The target is a phage tail assembly protein from Desulfocurvibacter africanus, possibly a single domain of it.

Target sequence: MSDIRSITLDTPVDVDGQKTSQLSLRVSRKVRDRLAAARLARESYGREHGNEETEICLFAVLAGVPVQSIEELEIADYAKLQEAYAGDGFLSRSPSSGGPSSPSAATQAGD

Starting nanobody, numbered sequentially along the chain: EVQLQASGGGFVQPGGSLRLSCAASGSTFKLYNVGWFRQAPGKEREFVSAIMSYYYDESYYADSVKGRFTISRDNSKNTVYLQMNSLRAEDTATYYCAPLAGLNFGGDYDYWGQGTQVTVSS

Predicted complex (target, then binder):
């Protein structure tokens, strides 16, 4: 079964009448999720939608929440979903622990 | 305005069974994502089981109840059930059901309905 990654929100969001400071995403990246997101994007935004709308719908599918709940996230919290989707296991940096590298030695190696 | 009611609690001996029900009263609200939680006196509320049907049909269980509890849905009655078998004294608690905010099983919700008491005699 897919792993679930929990994300703590700075600003609570409404999901079907429940206010929550937690969203959890399935970390599985199966094709069925992308197909469901594409269908949901067409239904929610019409045929003339962009990659941002498709990503919103992918997060809705992966979290099991309405599209509106993702739309109403603050930008900083939405960024947390993007980080979780990219995954620490795919060499993405974590905002709290895997910050940008500090390659101090790299800048001086060629001298 | 969602109102969920848990029912079906009672007294049972160890090893016995009970079936709990969770229904939305007087509403056309569909029970897509429903979680069961329980709280024993003096303890924190804990996750028991969830059924998720928003995009895919999936069921989830806390490790302490896996293999003994089964969650199910009857769409014709708009009702979610928790079948509890092989009950133990540690299952004694007030059981609650709530609409889930997706896969969030932590129970950080503003709004809880009435619970139903399950007592397993020791």
């Amino acid at each position: 079964m897919s792993d679930i990654r929990s994300i703590t929100l700075d600003t609570p969001v409404d999901v079907d009448g429940q206010k929550t400071s937690q969203l959890s995403l399935r970390v599985s990246r199966k094709v069925r999720d992308r197909l469901a997101a594409a269908r949901l994007a067409r239904e929610s935004y019409g045929r003339e939608h962009g990659n941002e709308e498709t990503e919103i719908c992918l997060f809705a599918v992966l979290a099991g929440v309405p599209v509106q709940s993702i739309e109403e996230l603050e930008i900083a919290d939405y960024a947390k979903l993007q980080e979780a989707y990219a995954g620490d296991g795919f060499l993405s940096r974590s905002p709290s622990s895997g910050g940008p590298s500090s390659p101090s030695a790299a800048t001086q190696a060629g001298d | 305005e969602v109102q969920l009611q848990a029912s079906g609690g009672g007294f049972v001996q160890p090893g016995g069974s009970l079936r709990l029900s969770c229904a939305a009263s007087g509403s056309t609200f569909k029970l897509y994502n429903v979680g069961w939680f329980r709280q024993a006196p003096g303890k924190e509320r804990e996750f028991v089981s969830a059924i998720m049907s928003y995009y895919y049909d999936e069921s989830y269980y806390a490790d302490s109840v896996k293999g003994r509890f089964t969650i199910s849905r009857d769409n014709s009655k708009n009702t979610v059930y928790l079948q509890m078998n092989s009950l133990r004294a540690e299952d004694t608690a007030t059981y609650y059901c709530a609409p889930l905010a997706g896969l969030n099983f932590g129970g950080d919700y503003d709004y809880w309905g009435q619970g139903t008491q399950v007592t397993v005699s020791s």

All structures and binding outcomes here are computed predictions, not measurements.

## Step 1: Y54P + Y56G

In the binder's CDR2, Tyr54 rests on target Pro66, while Tyr56 contacts target Arg26, Arg32 and Val61 and hydrogen-bonds to Arg32's backbone and Asp33. How does Y54P + Y56G compare with the template, the best design so far?

It ranks far lower, with no reliable binding pose. Losing both rings probably strips away too much contact, and proline and glycine may also reshape the loop.

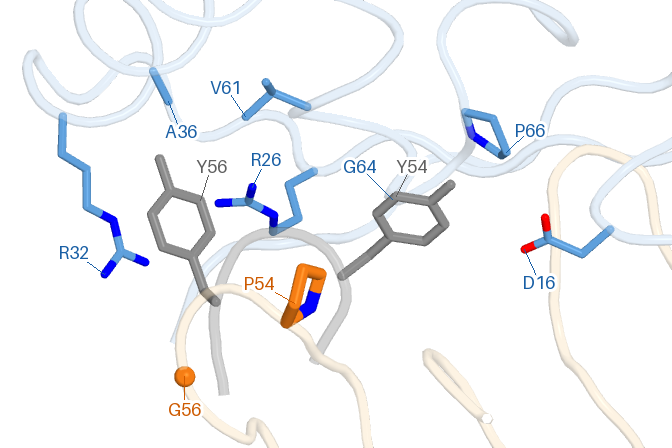
Y54P + Y56G overlaid on the template's pose, with old side chains gray, new ones orange and target residues, including Arg32 and Pro66, blue. Throughout, dashed lines are the polar contacts of just the one model drawn; some don't hold up in repeat predictions, and the text doesn't count them.

## Step 2: Y55I + L103M

Binder Tyr55 lies against target Leu40, Ala60, Val61, Gly64 and Val65, hydrogen-bonding to Val65's backbone. Leu103, in CDR3, contacts target Ser24, Arg26 and Ala63, with backbone hydrogen bonds to Ser24 and Ala63. What follows from Y55I + L103M?

The modelled interface deteriorates sharply, leaving the binder's placement uncertain. Isoleucine lacks tyrosine's reach and hydroxyl, a plausible cause, though methionine may contribute.

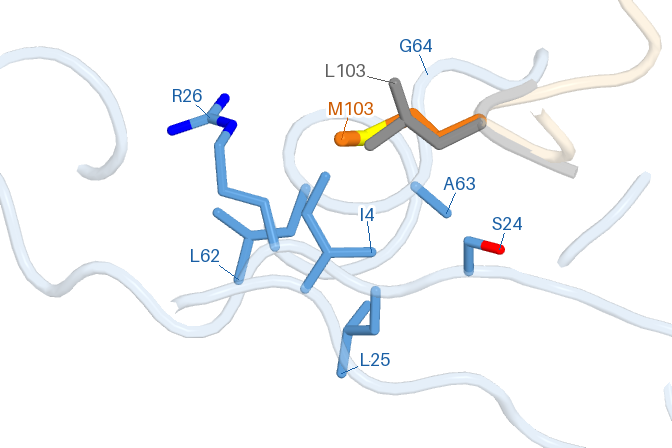
L103M near target Ser24, Arg26 and Ala63.

## Step 3: N33T + A101G + Y109D

Binder Asn33, in CDR1, hydrogen-bonds to the backbone of target Gly64. In CDR3, Ala101 meets target Val15 and Thr20, and Tyr109 meets target Gln18. What do these replacements do?

The variant ranks much lower and has no dependable pose. Each replacement shortens or removes a contacting side chain, so the losses may add up.

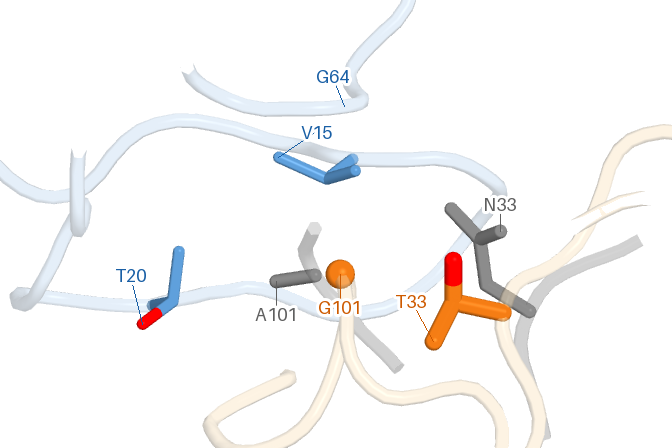
A101G + N33T on the template's pose, near target Val15, Thr20 and Gly64.

## Step 4: Y54E + Y55H + N104S

Binder Tyr54 and Tyr55 cover the target's surface around Val61 and Pro66, while Asn104 hydrogen-bonds to target Thr20 and the backbone of Gln22. How do glutamate, histidine and serine fare?

They rank far below the template, without a trustworthy pose. Glutamate and histidine probably suit this largely nonpolar surface poorly, and serine may fall short of asparagine's partners.

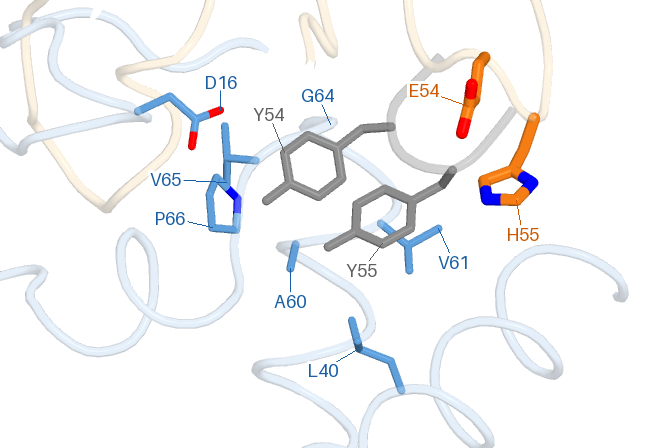
Y55H + Y54E on the template's pose, near target Leu40, Val61 and Pro66.

## Step 5: Y54W + L103V

Binder Tyr54 touches target Pro66, and Leu103 sits by target Arg26 and Ala63. What happens when the first grows and the second shrinks?

The modelled interface deteriorates greatly, and no clear pose emerges. Tryptophan may crowd its site, or valine may underfill its own.

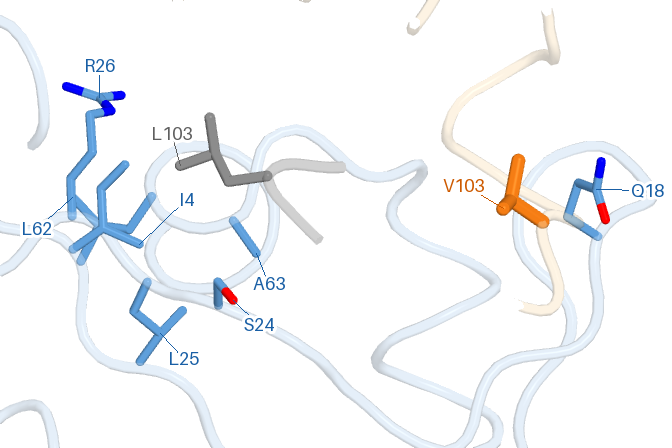
L103V on the template's pose, near target Ser24, Arg26 and Ala63.

## Step 6: Y54Q + P99F + Y111N

Binder Tyr54 leans on target Pro66, while Pro99 and Tyr111, in CDR3, only graze target Gln18. Where does this combination rank?

It ranks lower, with an uncertain pose. Glutamine may give poorer nonpolar contact, and the other replacements could disturb the base of CDR3.

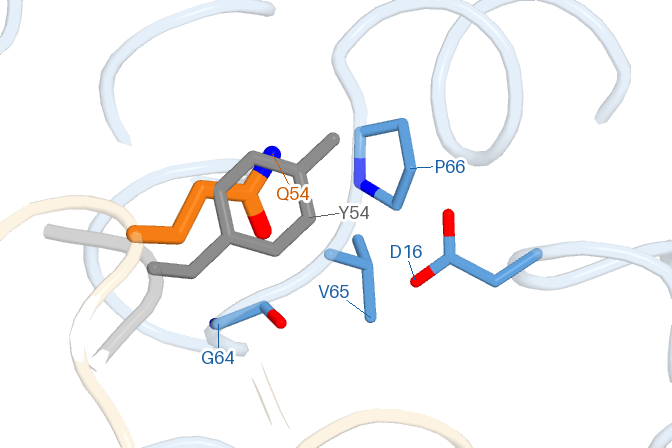
Y54Q near target Val65 and Pro66.

## Step 7: Y55I + P99I + D108W

Binder Tyr55 fills the target's Leu40 and Val61 patch. Pro99 brushes target Gln18, and Asp108 brushes target Thr20 and Ser21. How does Y55I fare with these partners?

Again the modelled interface deteriorates severely, and the pose is unresolved. Y55I is shared with step 2, making it the leading suspect, though it is never tested alone.

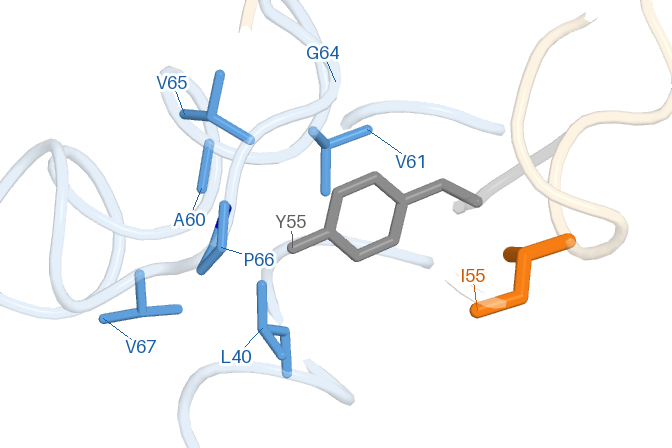
Y55I on the template's pose, near target Leu40, Val61 and Val65.

## Step 8: D57E + E58I

In CDR2, binder Asp57 has no consistent target contact, while Glu58 forms a salt bridge with target Arg32. What is the effect of D57E + E58I?

The ranking is about level, and the template stays. Binder Ile58 now lies against target Arg26, which Tyr56 lets go. Glu57 stays clear, and Tyr54 reaches target Asp16. The salt bridge appears dispensable, perhaps because contact with arginine's hydrocarbon stem compensates.

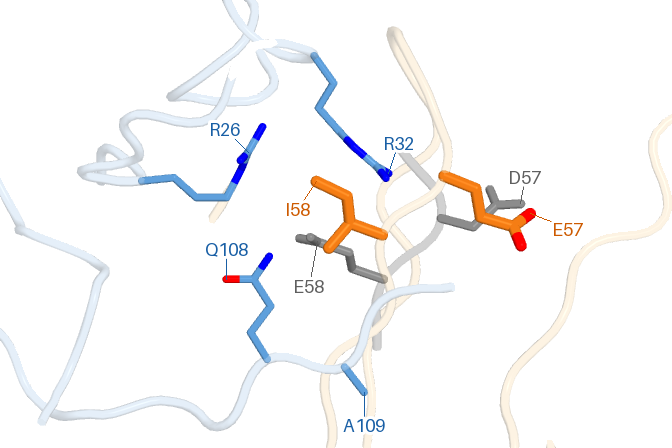
E58I + D57E near target Arg26 and Arg32.

## Step 9: Y54F + E58F + D108G

Binder Tyr54 contacts target Pro66, Glu58 pairs with target Arg32, and Asp108 skims target Thr20 and Ser21. What do two phenylalanines and a glycine bring?

The design ranks far lower and cannot be placed reliably. Since step 8 tolerates losing the salt bridge, bulk at 58 or a looser CDR3 may matter more, but the contacts do not settle it.

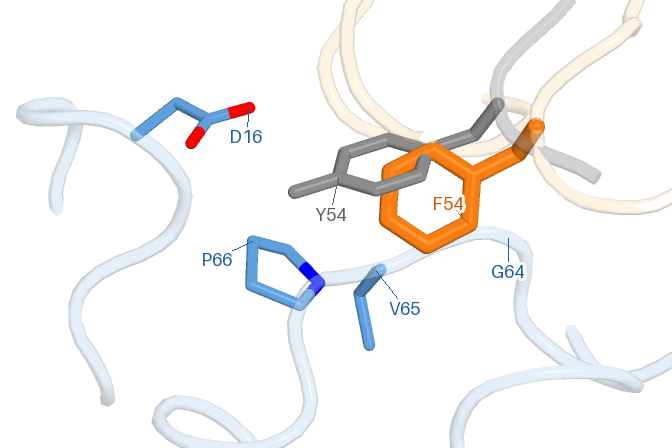
Y54F near target Asp16 and Pro66.

## Step 10: Y54E + Y55S

Binder Tyr54 and Tyr55 together span the target from Leu40 to Pro66. How does the interface respond to glutamate and serine?

The modelled interface deteriorates steeply, with no settled pose. Serine probably leaves the nonpolar patch uncovered, and glutamate may be repelled by nearby target Asp16.

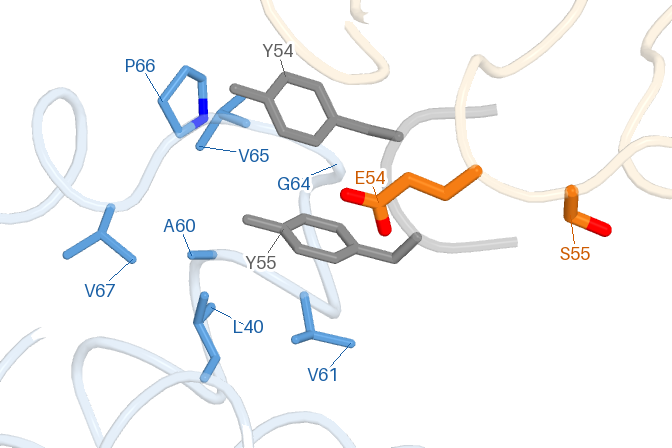
Y55S + Y54E on the template's pose, near target Leu40, Val61 and Pro66.

## Step 11: Y55W + G102T

Binder Tyr55 hydrogen-bonds to the backbone of target Val65, and Gly102, in CDR3, lightly touches target Val15 and Ala63 through Val65. What does enlarging both do?

The variant ranks much lower, its pose unclear. Tryptophan may not reproduce tyrosine's fit and hydrogen bond, and there may be no room for a side chain at 102.

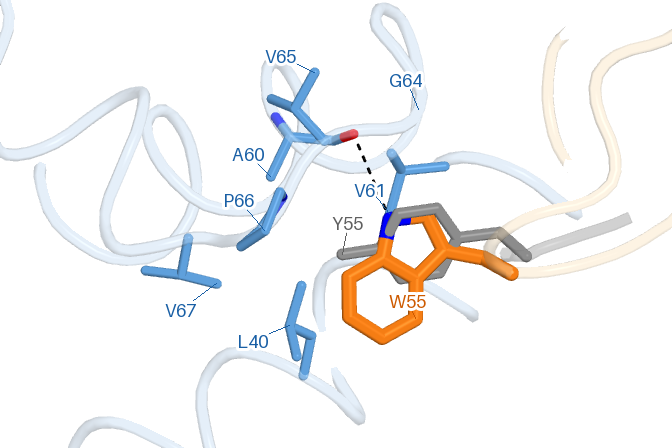
Y55W near target Leu40, Val61 and Val65.

## Step 12: L31M + G106Y + D108K

Binder Leu31, in CDR1, and Gly106, in CDR3, make no lasting target contact, and Asp108 only grazes target Thr20 and Ser21. Do these replacements move the ranking?

It stays about the same, and the template is kept. None of the new residues engages the target steadily, which probably explains the tolerance. Binder Tyr54 gains contact with target Val65, and Asn104 gains hydrogen bonds to target Ser24, without evident benefit.

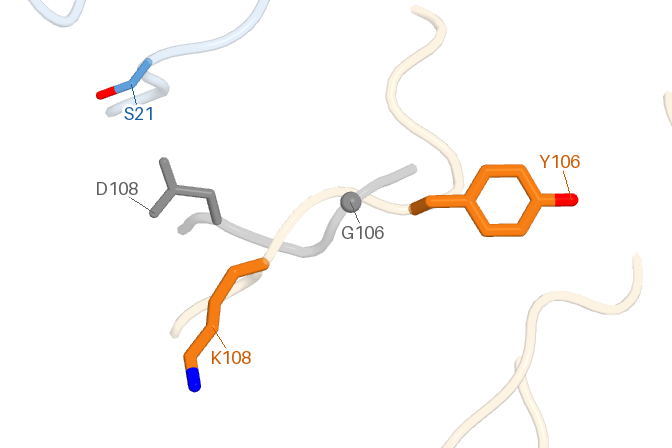
D108K + G106Y, shown with target Ser21.

## Step 13: A101E + G102S

Binder Ala101 nestles against target Val15 and Thr20, with Gly102 just reaching Val15 and the Gly64 loop. How does A101E + G102S compare?

It ranks lower and yields no convincing pose. This stretch of CDR3 may sit too close to the target for a charged group or extra bulk.

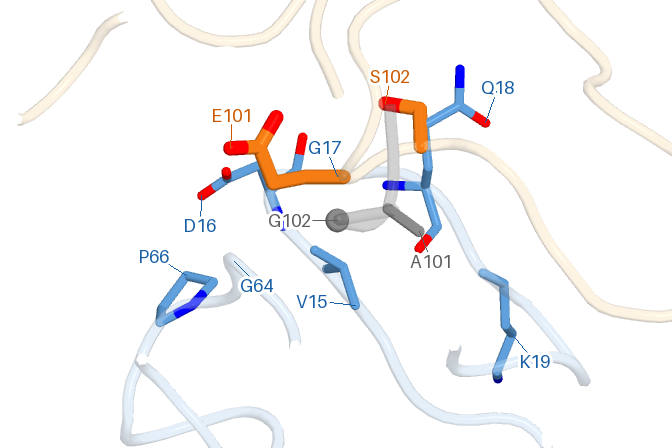
A101E + G102S on the template's pose, near target Val15, Asp16 and Gly64.

## Step 14: L103F + N104I + Y111E

Binder Leu103 contacts target Ser24, Arg26 and Ala63, Asn104 hydrogen-bonds to target Thr20 and Gln22, and Tyr111 skims target Gln18. What results from this trio?

The modelled interface holds roughly steady, so the template remains. Binder Phe103 keeps the backbone hydrogen bonds and extends to target Leu62 and Gly64. Ile104 touches target Gln22 without asparagine's hydrogen bonds, Glu111 stays clear, and Tyr56 loses target Arg26. The ring's wider contact may offset these losses.

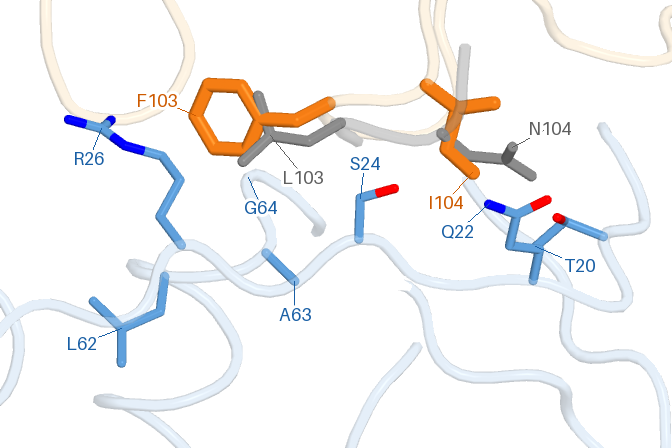
L103F + N104I near target Gln22, Arg26 and Leu62.

## Step 15: M52N + E58I + Y109F

Binder Met52, in CDR2, has no regular target contact, Glu58 pairs with target Arg32, and Tyr109 rests on target Gln18. Where does this variant land?

It ranks higher and becomes the template, with all three replacements. Binder Asn52 hydrogen-bonds to the backbone of target Gly64, taking over from Asn33. Ile58 meets target Arg26 in place of Tyr56, Phe109 only brushes target Gln18, and Tyr54 spreads onto target Asp16, Gly64 and Val65. As E58I brings no gain in step 8, Asn52 is a plausible contributor, though not isolated.

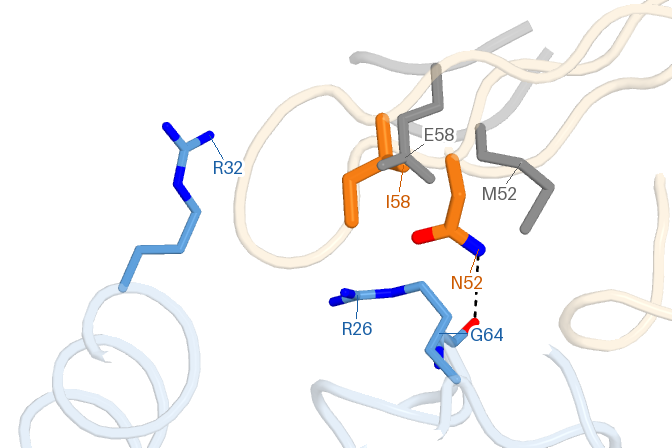
E58I + M52N near target Arg26, Arg32 and Gly64.

## Step 16: Y55L + N104S

Binder Tyr55 now hydrogen-bonds to the backbones of target Val65 and Val67 from its nonpolar patch. Asn104 bonds to target Thr20, Gln22 and Ser24. What do leucine and serine do here?

The modelled interface deteriorates drastically, and the pose becomes unreliable. Leucine cannot supply tyrosine's hydrogen bonds, and serine may weaken the polar network. Step 14 tolerates losing Asn104, which points more toward position 55.

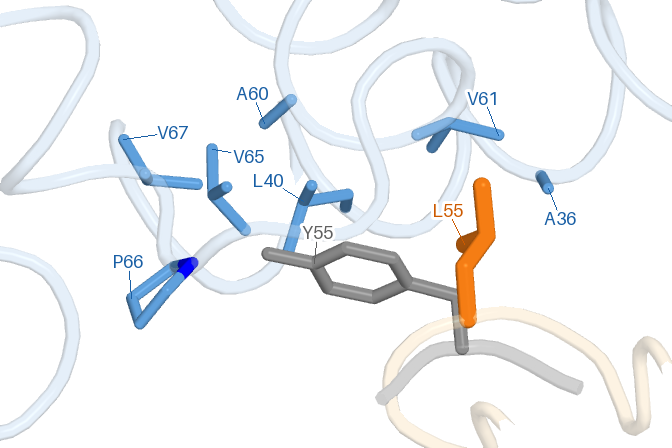
Y55L on the template's pose, near target Leu40, Val61 and Val65.

## Step 17: Y54L + P99I

Binder Tyr54 hydrogen-bonds to target Asp16 and covers target Gly64 through Pro66, while Pro99's backbone bonds to target Gln18. How does Y54L + P99I fare?

The modelled interface improves, and both replacements enter the template. Binder Leu54 keeps contact with target Val65 and Pro66, and Ile99 grazes target Gln18. Binder Tyr32 takes over the hydrogen bond to target Asp16, and Tyr60 gains target Arg26. Leucine may suit the nonpolar spot while making room for Tyr32, though P99I could share the credit.

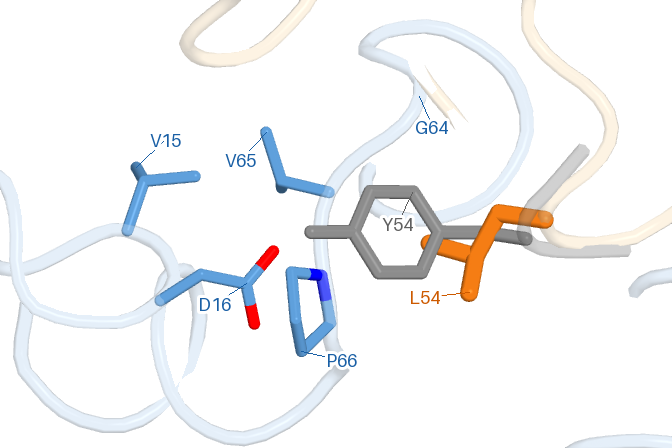
Y54L near target Asp16, Val65 and Pro66.

## Step 18: F29S + L103Y + G107P

Binder Leu103 contacts target Arg26 and Ala63, whereas Phe29, in CDR1, and Gly107, in CDR3, have no persistent target contact. What does this set change?

The design ranks higher, and all three carry into the template. Binder Tyr103 reaches target Leu62 and Gly64, as phenylalanine does in step 14, and also hydrogen-bonds to target Arg26. Asn104 adds a bond to target Ser24's backbone. The tyrosine is the likeliest cause, although Ser29 and Pro107, still clear of the target, could influence loop shape.

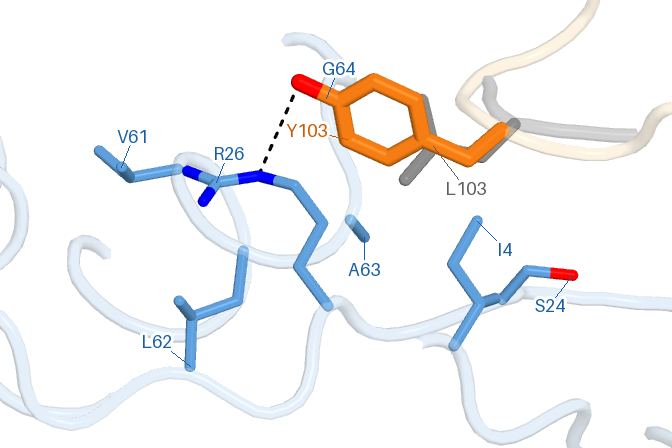
L103Y near target Arg26, Leu62, Ala63 and Gly64.

## Step 19: Y56V + G102S

Binder Tyr56 lies against target Arg32 and Ala36 and hydrogen-bonds to Asp33, while Gly102 skims target Val15 and the Gly64 loop. What comes of Y56V + G102S?

The variant ranks far lower, lacking a credible pose, and the template stands. Valine probably cannot reach across to the helix, and serine may crowd position 102.

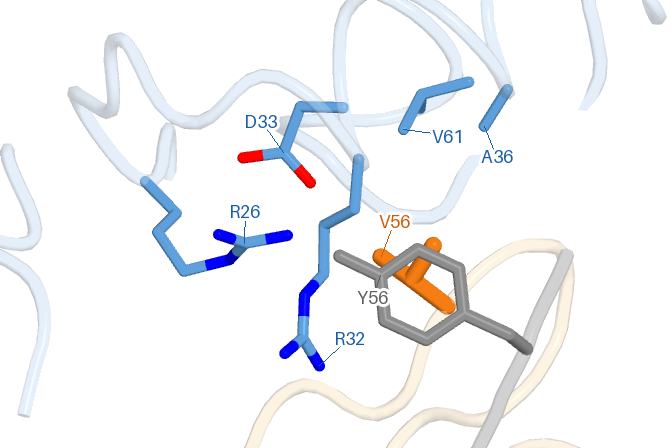
Y56V near target Arg32, Asp33 and Ala36.

## The final design

The best design comes from step 18 and carries F29S + M52N + Y54L + E58I + P99I + L103Y + G107P + Y109F. It ranks far higher than the start, and its interface is predicted with confidence.

Final sequence: EVQLQASGGGFVQPGGSLRLSCAASGSTSKLYNVGWFRQAPGKEREFVSAINSLYYDISYYADSVKGRFTISRDNSKNTVYLQMNSLRAEDTATYYCAILAGYNFGPDFDYWGQGTQVTVSS

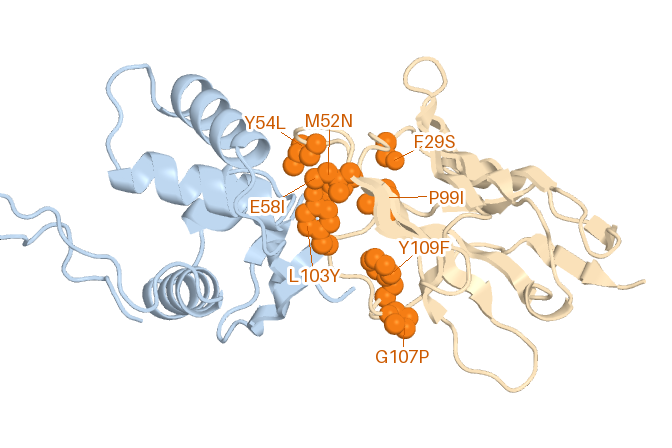
The final complex, with the target pale blue, the binder pale orange and side chains that differ from the start as orange spheres.

## What the target wants

The predictions favor tyrosines that combine broad contact with a hydrogen bond: binder Tyr55 on the target's Leu40, Val61 and Val65 patch, Tyr56 at target Arg32 and Asp33, and Tyr103 at target Arg26 and Leu62 through Gly64. They also favor aliphatic side chains at binder 54 and 58, facing target Pro66 and Arg26. Polar support comes from binder Asn52 to target Gly64, Tyr32 to target Asp16, and Asn104 to target Thr20, Gln22 and Ser24.

The predictions argue against replacing binder Tyr55 or Tyr56, putting charge at 54, or altering the small Ala101 and Gly102. Every variant with such a change ranks lower, though each carries other replacements too, so the individual preferences remain inferences.